The surface covered by this binder combined an exposed phenylalanine and proline with many charged side chains, spread over helices, strands and loops. It belonged to the target, a gamma-glutamylcyclotransferase AIG2-like domain-containing protein from Pseudoalteromonas.

Target sequence, possibly one domain of the protein: MTVYFNLAYGSNMSSNRLLARLPKAKRIGVAMVEGYKLAYHKKGFDDSGKCDAYYTGDKNDILLGVLYQITAEEKAILDQIEGPRYSICNLTVKHESGEHFDAYCYVANTLDHSLLPYDWYLQHVIAGAKEAQLPEHYVTKICQQVTQVDPDSERSQREFLIHKK

The starting minibinder had 66 residues and met the target with two helices and its terminal loops: LNYNGKVFTLEQMEMMAKSVKVLKRLRAEVKQLKAASGGGENTKEYEEILEAIEAELIILDAILSN

Predicted structure:
Amino acid sequence: MTVYFNLAYGSNMSSNRLLARLPKAKRIGVAMVEGYKLAYHKKGFDDSGKCDAYYTGDKNDILLGVLYQITAEEKAILDQIEGPRYSICNLTVKHESGEHFDAYCYVANTLDHSLLPYDWYLQHVIAGAKEAQLPEHYVTKICQQVTQVDPDSERSQREFLIHKK
Amino acid sequence: LNYNGKVFTLEQMEMMAKSVKVLKRLRAEVKQLKAASGGGENTKEYEEILEAIEAELIILDAILSN
């Protein structure tokens, strides 16, 4: 039975979003990879920046995320959802237990450095990082990301409501 | 958001993004017509059109959100 390990580092860190789409997914825990940093320069189809695992090669740059074990069927679904402006990047991640996993993540293949993420999109990333209990300094850095207001107020209201009780 | 396991091509995604822009323009126009009507005879028709537009935008936004 083929399984994959996906490092969810962006808006999919939130388990309520991920498990709604991938009900058989198993949370393995927090994992890190050196030489990458979280960026928001992937060109979205909605005129906003989306998350990217940006390779820097600097050992001081650390990307954090949640490692999920998923089925081949679930990976096919996730590939479809992420769409044609992401590519698969295979990488070794270090789990919070100290164990290494051969995992993959989605990396941007289409960039636009002039775009900012929408404020509601960043809230999805923040909510996921807090849910995963990522270190406070990492969450603070996410919170400091400059955003744009979504000119579509109906979409903005709908997206922010996801995080209300 | 399950679309029968179908992977959309870049061209299909670009066409859907164009449709979103057209629908948003149409939504703005219908809102203007509704406001100008002042609660008159056509208000229900404008509201029904806006609901249909928003339903389509919700679906397309979900597809295009990544």

All structures and binding outcomes here were computed, and none was measured in an experiment. Each round applied its substitutions to the current lead, the best design up to that point, and was judged against it.

In round 1, the p.Glu14Tyr variant was predicted to bind far less tightly than the starting design and was dropped. Glu14, in the binder's first helix, had only grazed target Phe45 and Arg85. The tyrosine variant could not be placed reliably on the target, so no contacts explained the loss.

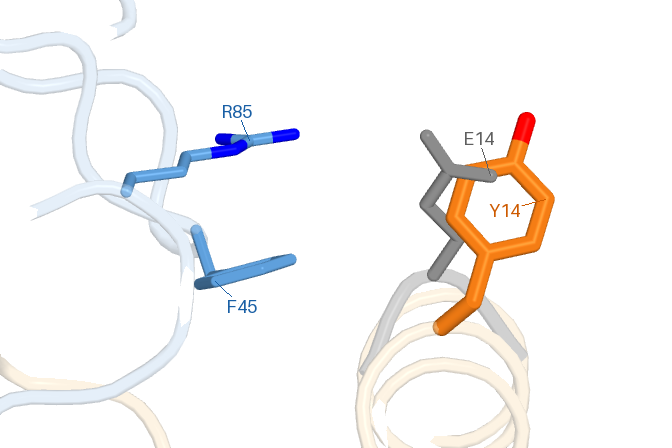
The p.Glu14Tyr substitution, with the old side chain gray, the new one orange, and target Phe45 and Arg85 blue. Each close-up shows one of several predicted models, with close polar atoms joined by dashes; the discussion ignores those that don't recur across predictions.

Edited by p.Glu54Asp in round 2, the binder was expected to bind less strongly, and the lead stood. Glu54, in the second helix, had rested against target Glu154 and formed a salt bridge with Arg158. Aspartate, one methylene shorter, lost the bridge and left its negative charge near Glu154, suggesting that reach mattered here.

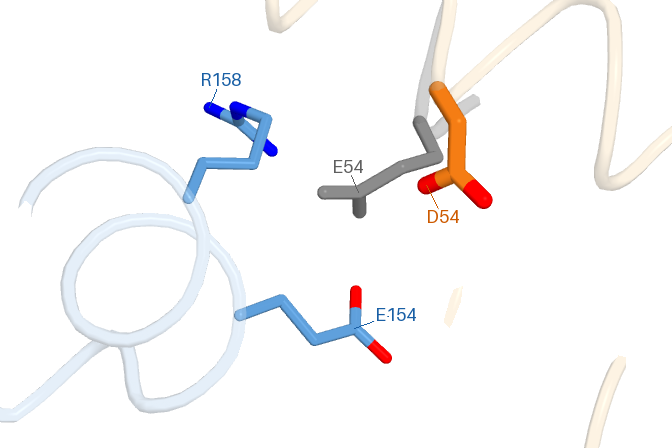
The p.Glu54Asp substitution beside target Glu154 and Arg158.

With p.Leu10Glu in round 3, predicted affinity rose, and the variant became the current lead. Leu10, in the first helix, had lain against target Phe45 and Pro84. Glutamate kept the Phe45 contact and formed a salt bridge with target Arg85, while binder Glu14 also settled onto Phe45. Glutamate probably suited this spot by offering methylene groups to the ring and a charge to the arginine.

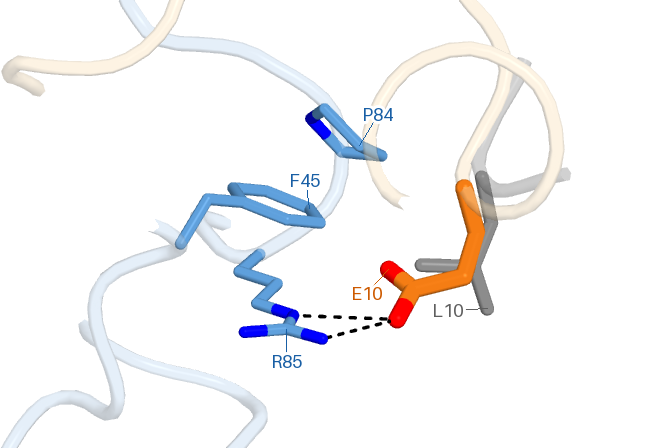
The p.Leu10Glu substitution with target Phe45, Pro84 and Arg85.

When p.Met13Leu was introduced in round 4, the modelled complex was about as tight, so methionine stayed. From the first helix, either hydrophobic side chain covered target Phe45 and Pro84.

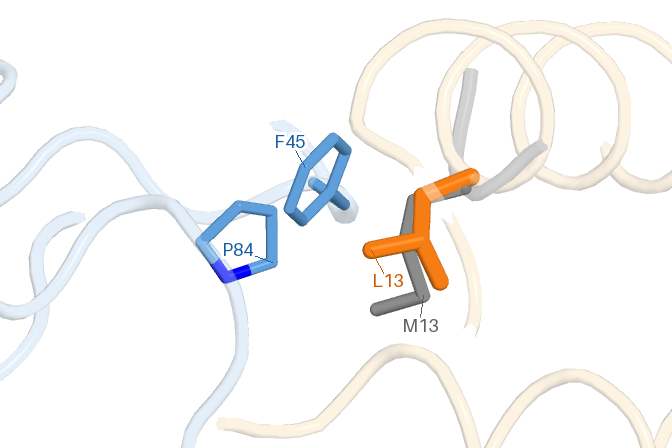
The p.Met13Leu substitution beside target Phe45 and Pro84.

In round 5, the p.Ser65Phe variant was predicted to bind more tightly than the current lead and replaced it. Ser65, at the end of the second helix, had made a backbone hydrogen bond to target Lys50. Phenylalanine preserved that bond and set its ring against target Ser11, Arg17, Trp120, Tyr121 and His124. The gain probably came from covering a partly aromatic surface beyond serine's reach.

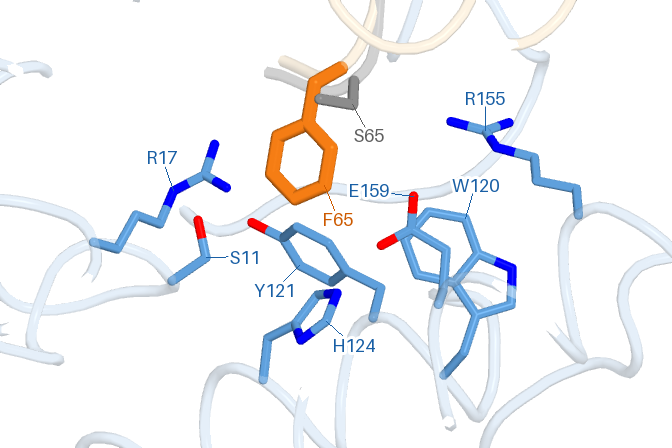
The p.Ser65Phe substitution among target residues including Ser11, Arg17, Trp120, Tyr121 and His124.

Edited by p.Asn66Asp in round 6, the binder was expected to bind far less strongly, and asparagine was retained. This last binder residue had touched target Glu82 and Tyr86, hydrogen bonded through its backbone to Lys42, and bonded to the backbone of Ile81. Aspartate gained a salt bridge with target Arg21 but lost those bonds and sat near the like-charged Glu82. Binder Phe65 also lost its contacts with target Ser11 and Lys50. A carboxylate cannot donate a hydrogen bond as an amide can, which may have unsettled this end.

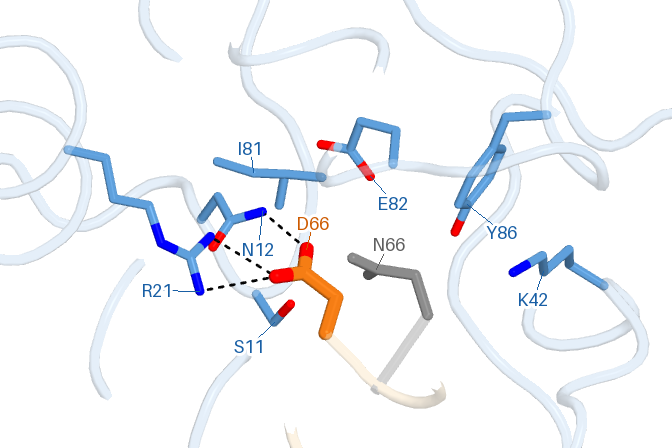
The p.Asn66Asp substitution with target residues including Arg21, Lys42, Ile81 and Glu82.

With p.Phe65Ser/p.Asn66Asp in round 7, computed affinity fell, and neither substitution was kept. Binder Ser65 held the backbone bond to target Lys50 but lacked the ring's packing. Binder Asp66 held the bond to target Lys42, lost the one to Ile81 and again lay near Glu82. The fall was smaller than with aspartate alone, so the effects at these neighbouring positions apparently did not simply add.

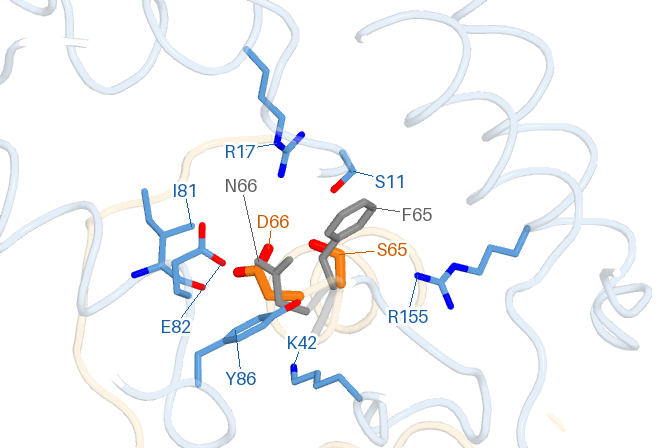
The p.Phe65Ser/p.Asn66Asp pair with target residues including Ser11, Arg17, Lys42, Ile81 and Glu82.

When p.Met13Leu was introduced again in round 8, now in a binder carrying Phe65, the predicted complex was essentially no different. Leucine once more matched methionine's contacts with target Phe45 and Pro84, and the lead stood.

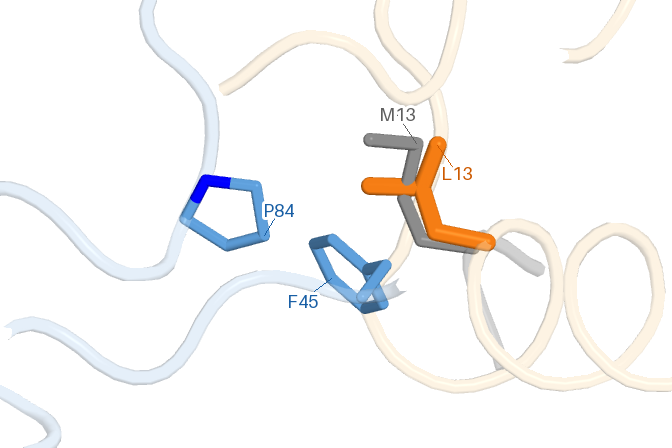
The p.Met13Leu substitution with target Phe45 and Pro84.

In round 9, the p.Leu1Gly variant was predicted to bind about as tightly as the current lead and was set aside. Neither residue at the binder's amino terminus made lasting contact with the target. Binder Glu54 stopped resting on target Glu154, at no evident cost.

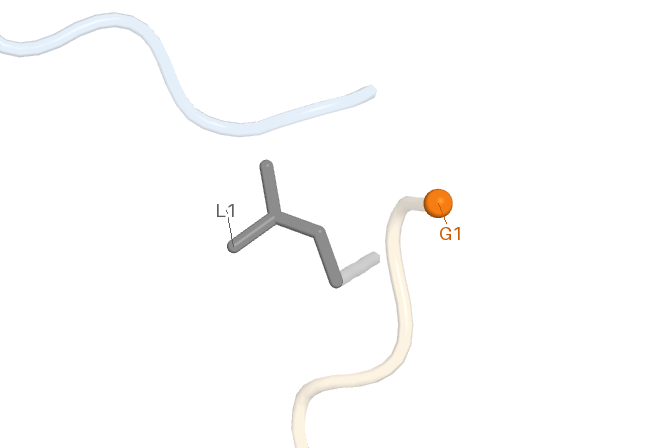
The p.Leu1Gly substitution, with the old binder laid onto the new pose and no target residue near enough to draw.

Edited by p.Gly5Glu in round 10, the binder was expected to bind about as strongly, so the lead was unchanged. Gly5, in the binder's opening loop, had made a backbone hydrogen bond to target Gln80. Glutamate only brushed that residue, suggesting that the bond contributed little.

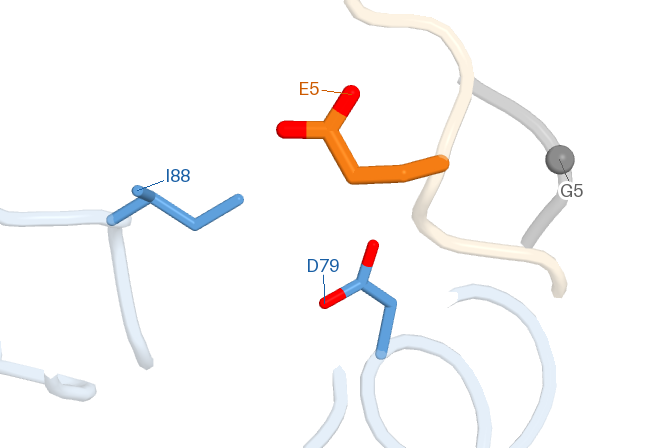
The p.Gly5Glu substitution near target Asp79 and Ile88.

With p.Gly5Leu/p.Lys24Gln in round 11, predicted affinity rose, and both substitutions entered the current lead. At binder position 5, the backbone bond to target Gln80 gave way to hydrophobic contact with Ile77. In the first helix, Gln24 stayed against target Asp152, replacing lysine's salt bridge with a hydrogen bond. This round alone could not divide the credit between them.

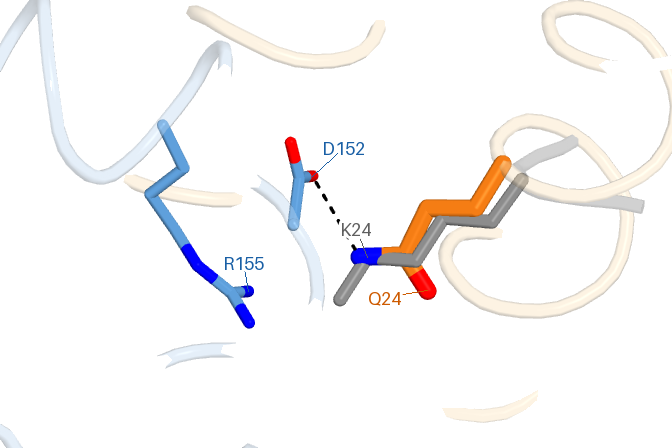
The p.Lys24Gln substitution beside target Asp152 and Arg155.

When p.Val7Ser/p.Asn66Asp was introduced in round 12, the modelled complex was weaker, and the pair was discarded. In the binder's opening loop, valine and serine alike only skimmed target Gln80. Binder Asp66 formed salt bridges with target Arg17 and Arg21 and touched Ile81, but lost the hydrogen bonds to Lys42 and Ile81. Binder Phe65 again let go of target Ser11 and Lys50. Round 6 made aspartate the likelier cause, and every Asp66 variant had lacked the bond to the target's Ile81 backbone.

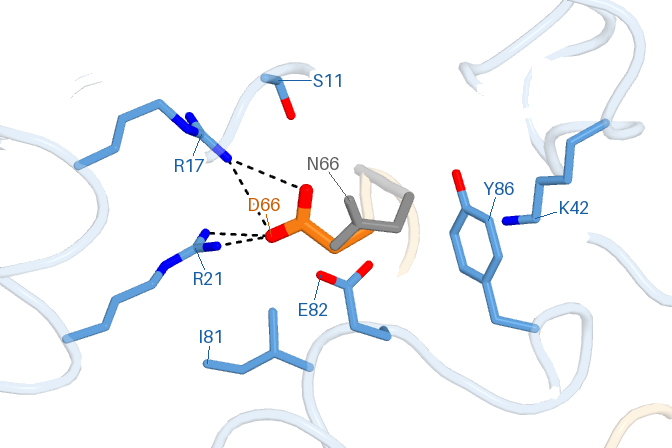
The p.Asn66Asp substitution among target residues including Arg17, Arg21, Lys42 and Ile81.

In round 13, the p.Glu14Val variant was predicted to bind about as tightly as the current lead and was not adopted. By then, binder Glu14 lay against target Phe45 and formed a salt bridge with Arg85, whereas valine scarcely reached either. Binder Glu10 gained contact with target Pro84, perhaps compensating. Since the charge seemed dispensable, tyrosine's earlier loss may have reflected its bulk.

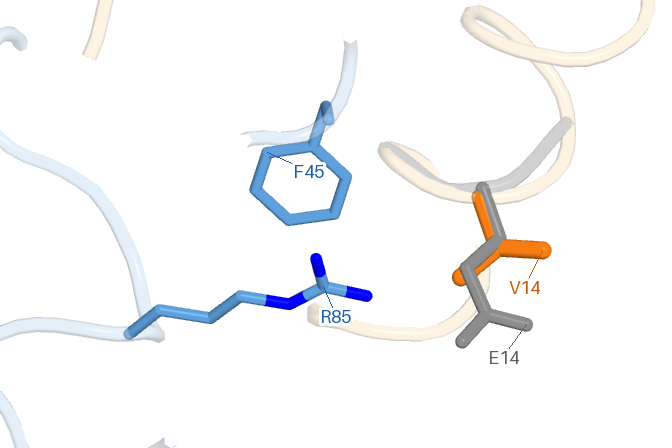
The p.Glu14Val substitution beside target Phe45 and Arg85.

Edited by p.Lys6Ile in round 14, the binder was expected to bind about as strongly, and lysine stayed. Both residues made only glancing contact with target Gln80 from the opening loop, which probably left their different chemistry little to act on.

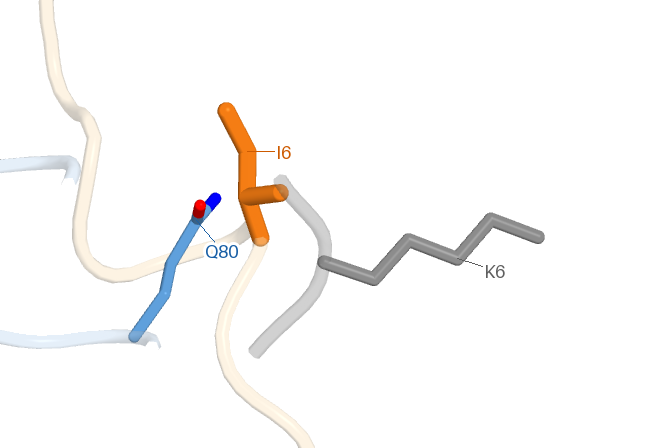
The p.Lys6Ile substitution near target Gln80.

With p.Leu5Gly in round 15, computed affinity stayed about where it was, and the lead kept leucine. Glycine gave up the contact with target Ile77 and restored the backbone bond to Gln80. This reversal left binder Gln24 in place, pointing to p.Lys24Gln as the main source of the gain in round 11. The contacts did not clearly explain why glutamine outdid a salt-bridged lysine.

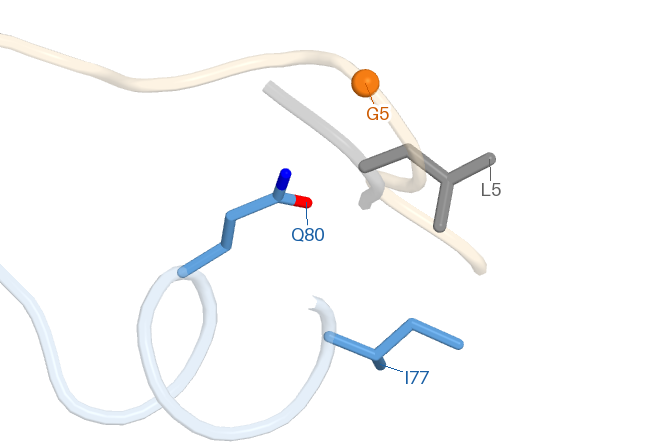
The p.Leu5Gly substitution with target Ile77 and Gln80.

When p.Asp61Tyr was introduced in round 16, the predicted complex was far weaker, and the variant was rejected. Asp61, in the second helix, had formed salt bridges with target Arg155 and Arg158, despite lying near Asp152. Tyrosine still touched Arg155 and hydrogen bonded to Asp152, but the bridges vanished, and binder Phe65 lost target Ser11, Lys50 and His124. Both the missing charge and the added bulk may have contributed.

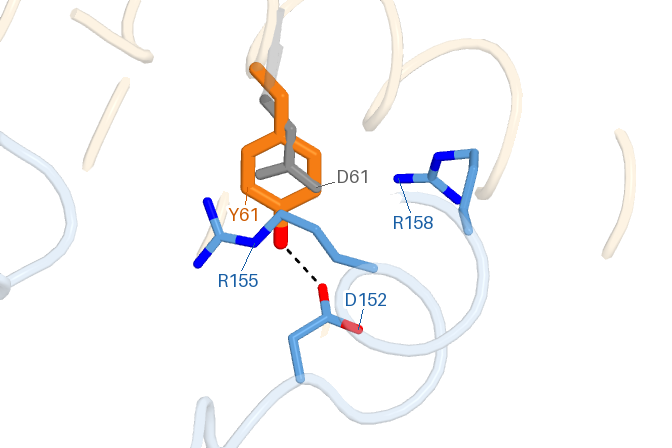
The p.Asp61Tyr substitution with target Asp152, Arg155 and Arg158.

In round 17, the p.Val7Ala variant was predicted to bind about as tightly as the current lead, which kept valine. Alanine settled against target Gln80, which valine had only brushed, but this firmer loop contact brought no evident benefit.

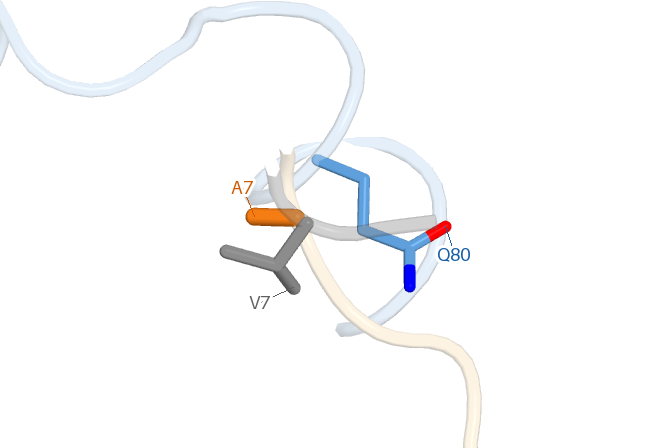
The p.Val7Ala substitution beside target Gln80.

Edited by p.Lys6Ser in round 18, the binder was expected to bind about as strongly, and the lead stood. Serine made a backbone hydrogen bond to target Gln80 in place of lysine's faint contact. As at binder position 5, such a bond appeared to matter little.

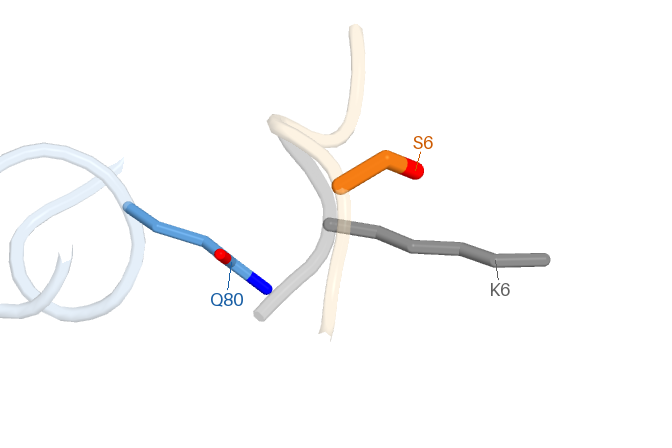
The p.Lys6Ser substitution beside target Gln80.

The best design overall was the lead from round 11, carrying p.Gly5Leu/p.Leu10Glu/p.Lys24Gln/p.Ser65Phe. It was predicted to bind far better than the start, and its interface was modelled with confidence.

Final sequence: LNYNLKVFTEEQMEMMAKSVKVLQRLRAEVKQLKAASGGGENTKEYEEILEAIEAELIILDAILFN

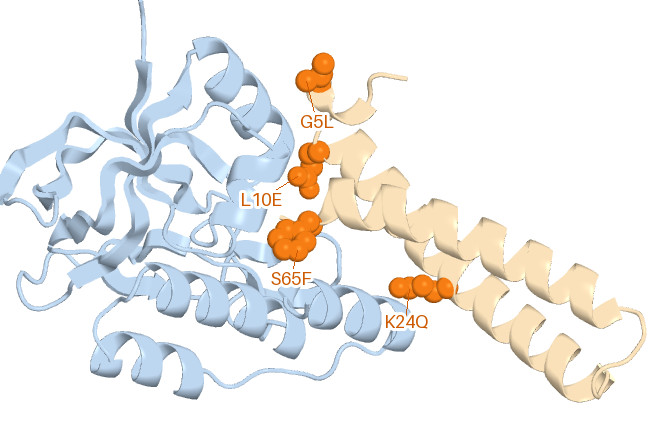
The whole final complex, with the target pale blue, the binder pale orange, and side chains that differ from the start as orange spheres.

Along the binder's first helix, the predictions favored glutamate at position 10, reaching target Phe45 and Arg85, and accepted either methionine or leucine at 13, over target Phe45 and Pro84. At 24, facing target Asp152, they preferred neutral glutamine to lysine. Binder Lys21, Arg27 and Lys31 formed salt bridges with target Asp47, Asp152 and Glu154 respectively, although these positions were never varied.

Along the second helix and tail, the predictions favored glutamate at 54, long enough to reach target Arg158, and aspartate at 61, paired with target Arg155 and Arg158. They also favored an aromatic ring at 65, against target Trp120, Tyr121 and His124, and asparagine's neutral amide at 66, by the backbone of target Ile81. They argued against tyrosine at binder positions 14 and 61, a shorter acid at 54, and aspartate at 66, even when it made new salt bridges. Substitutions confined to the opening loop left predicted binding much the same.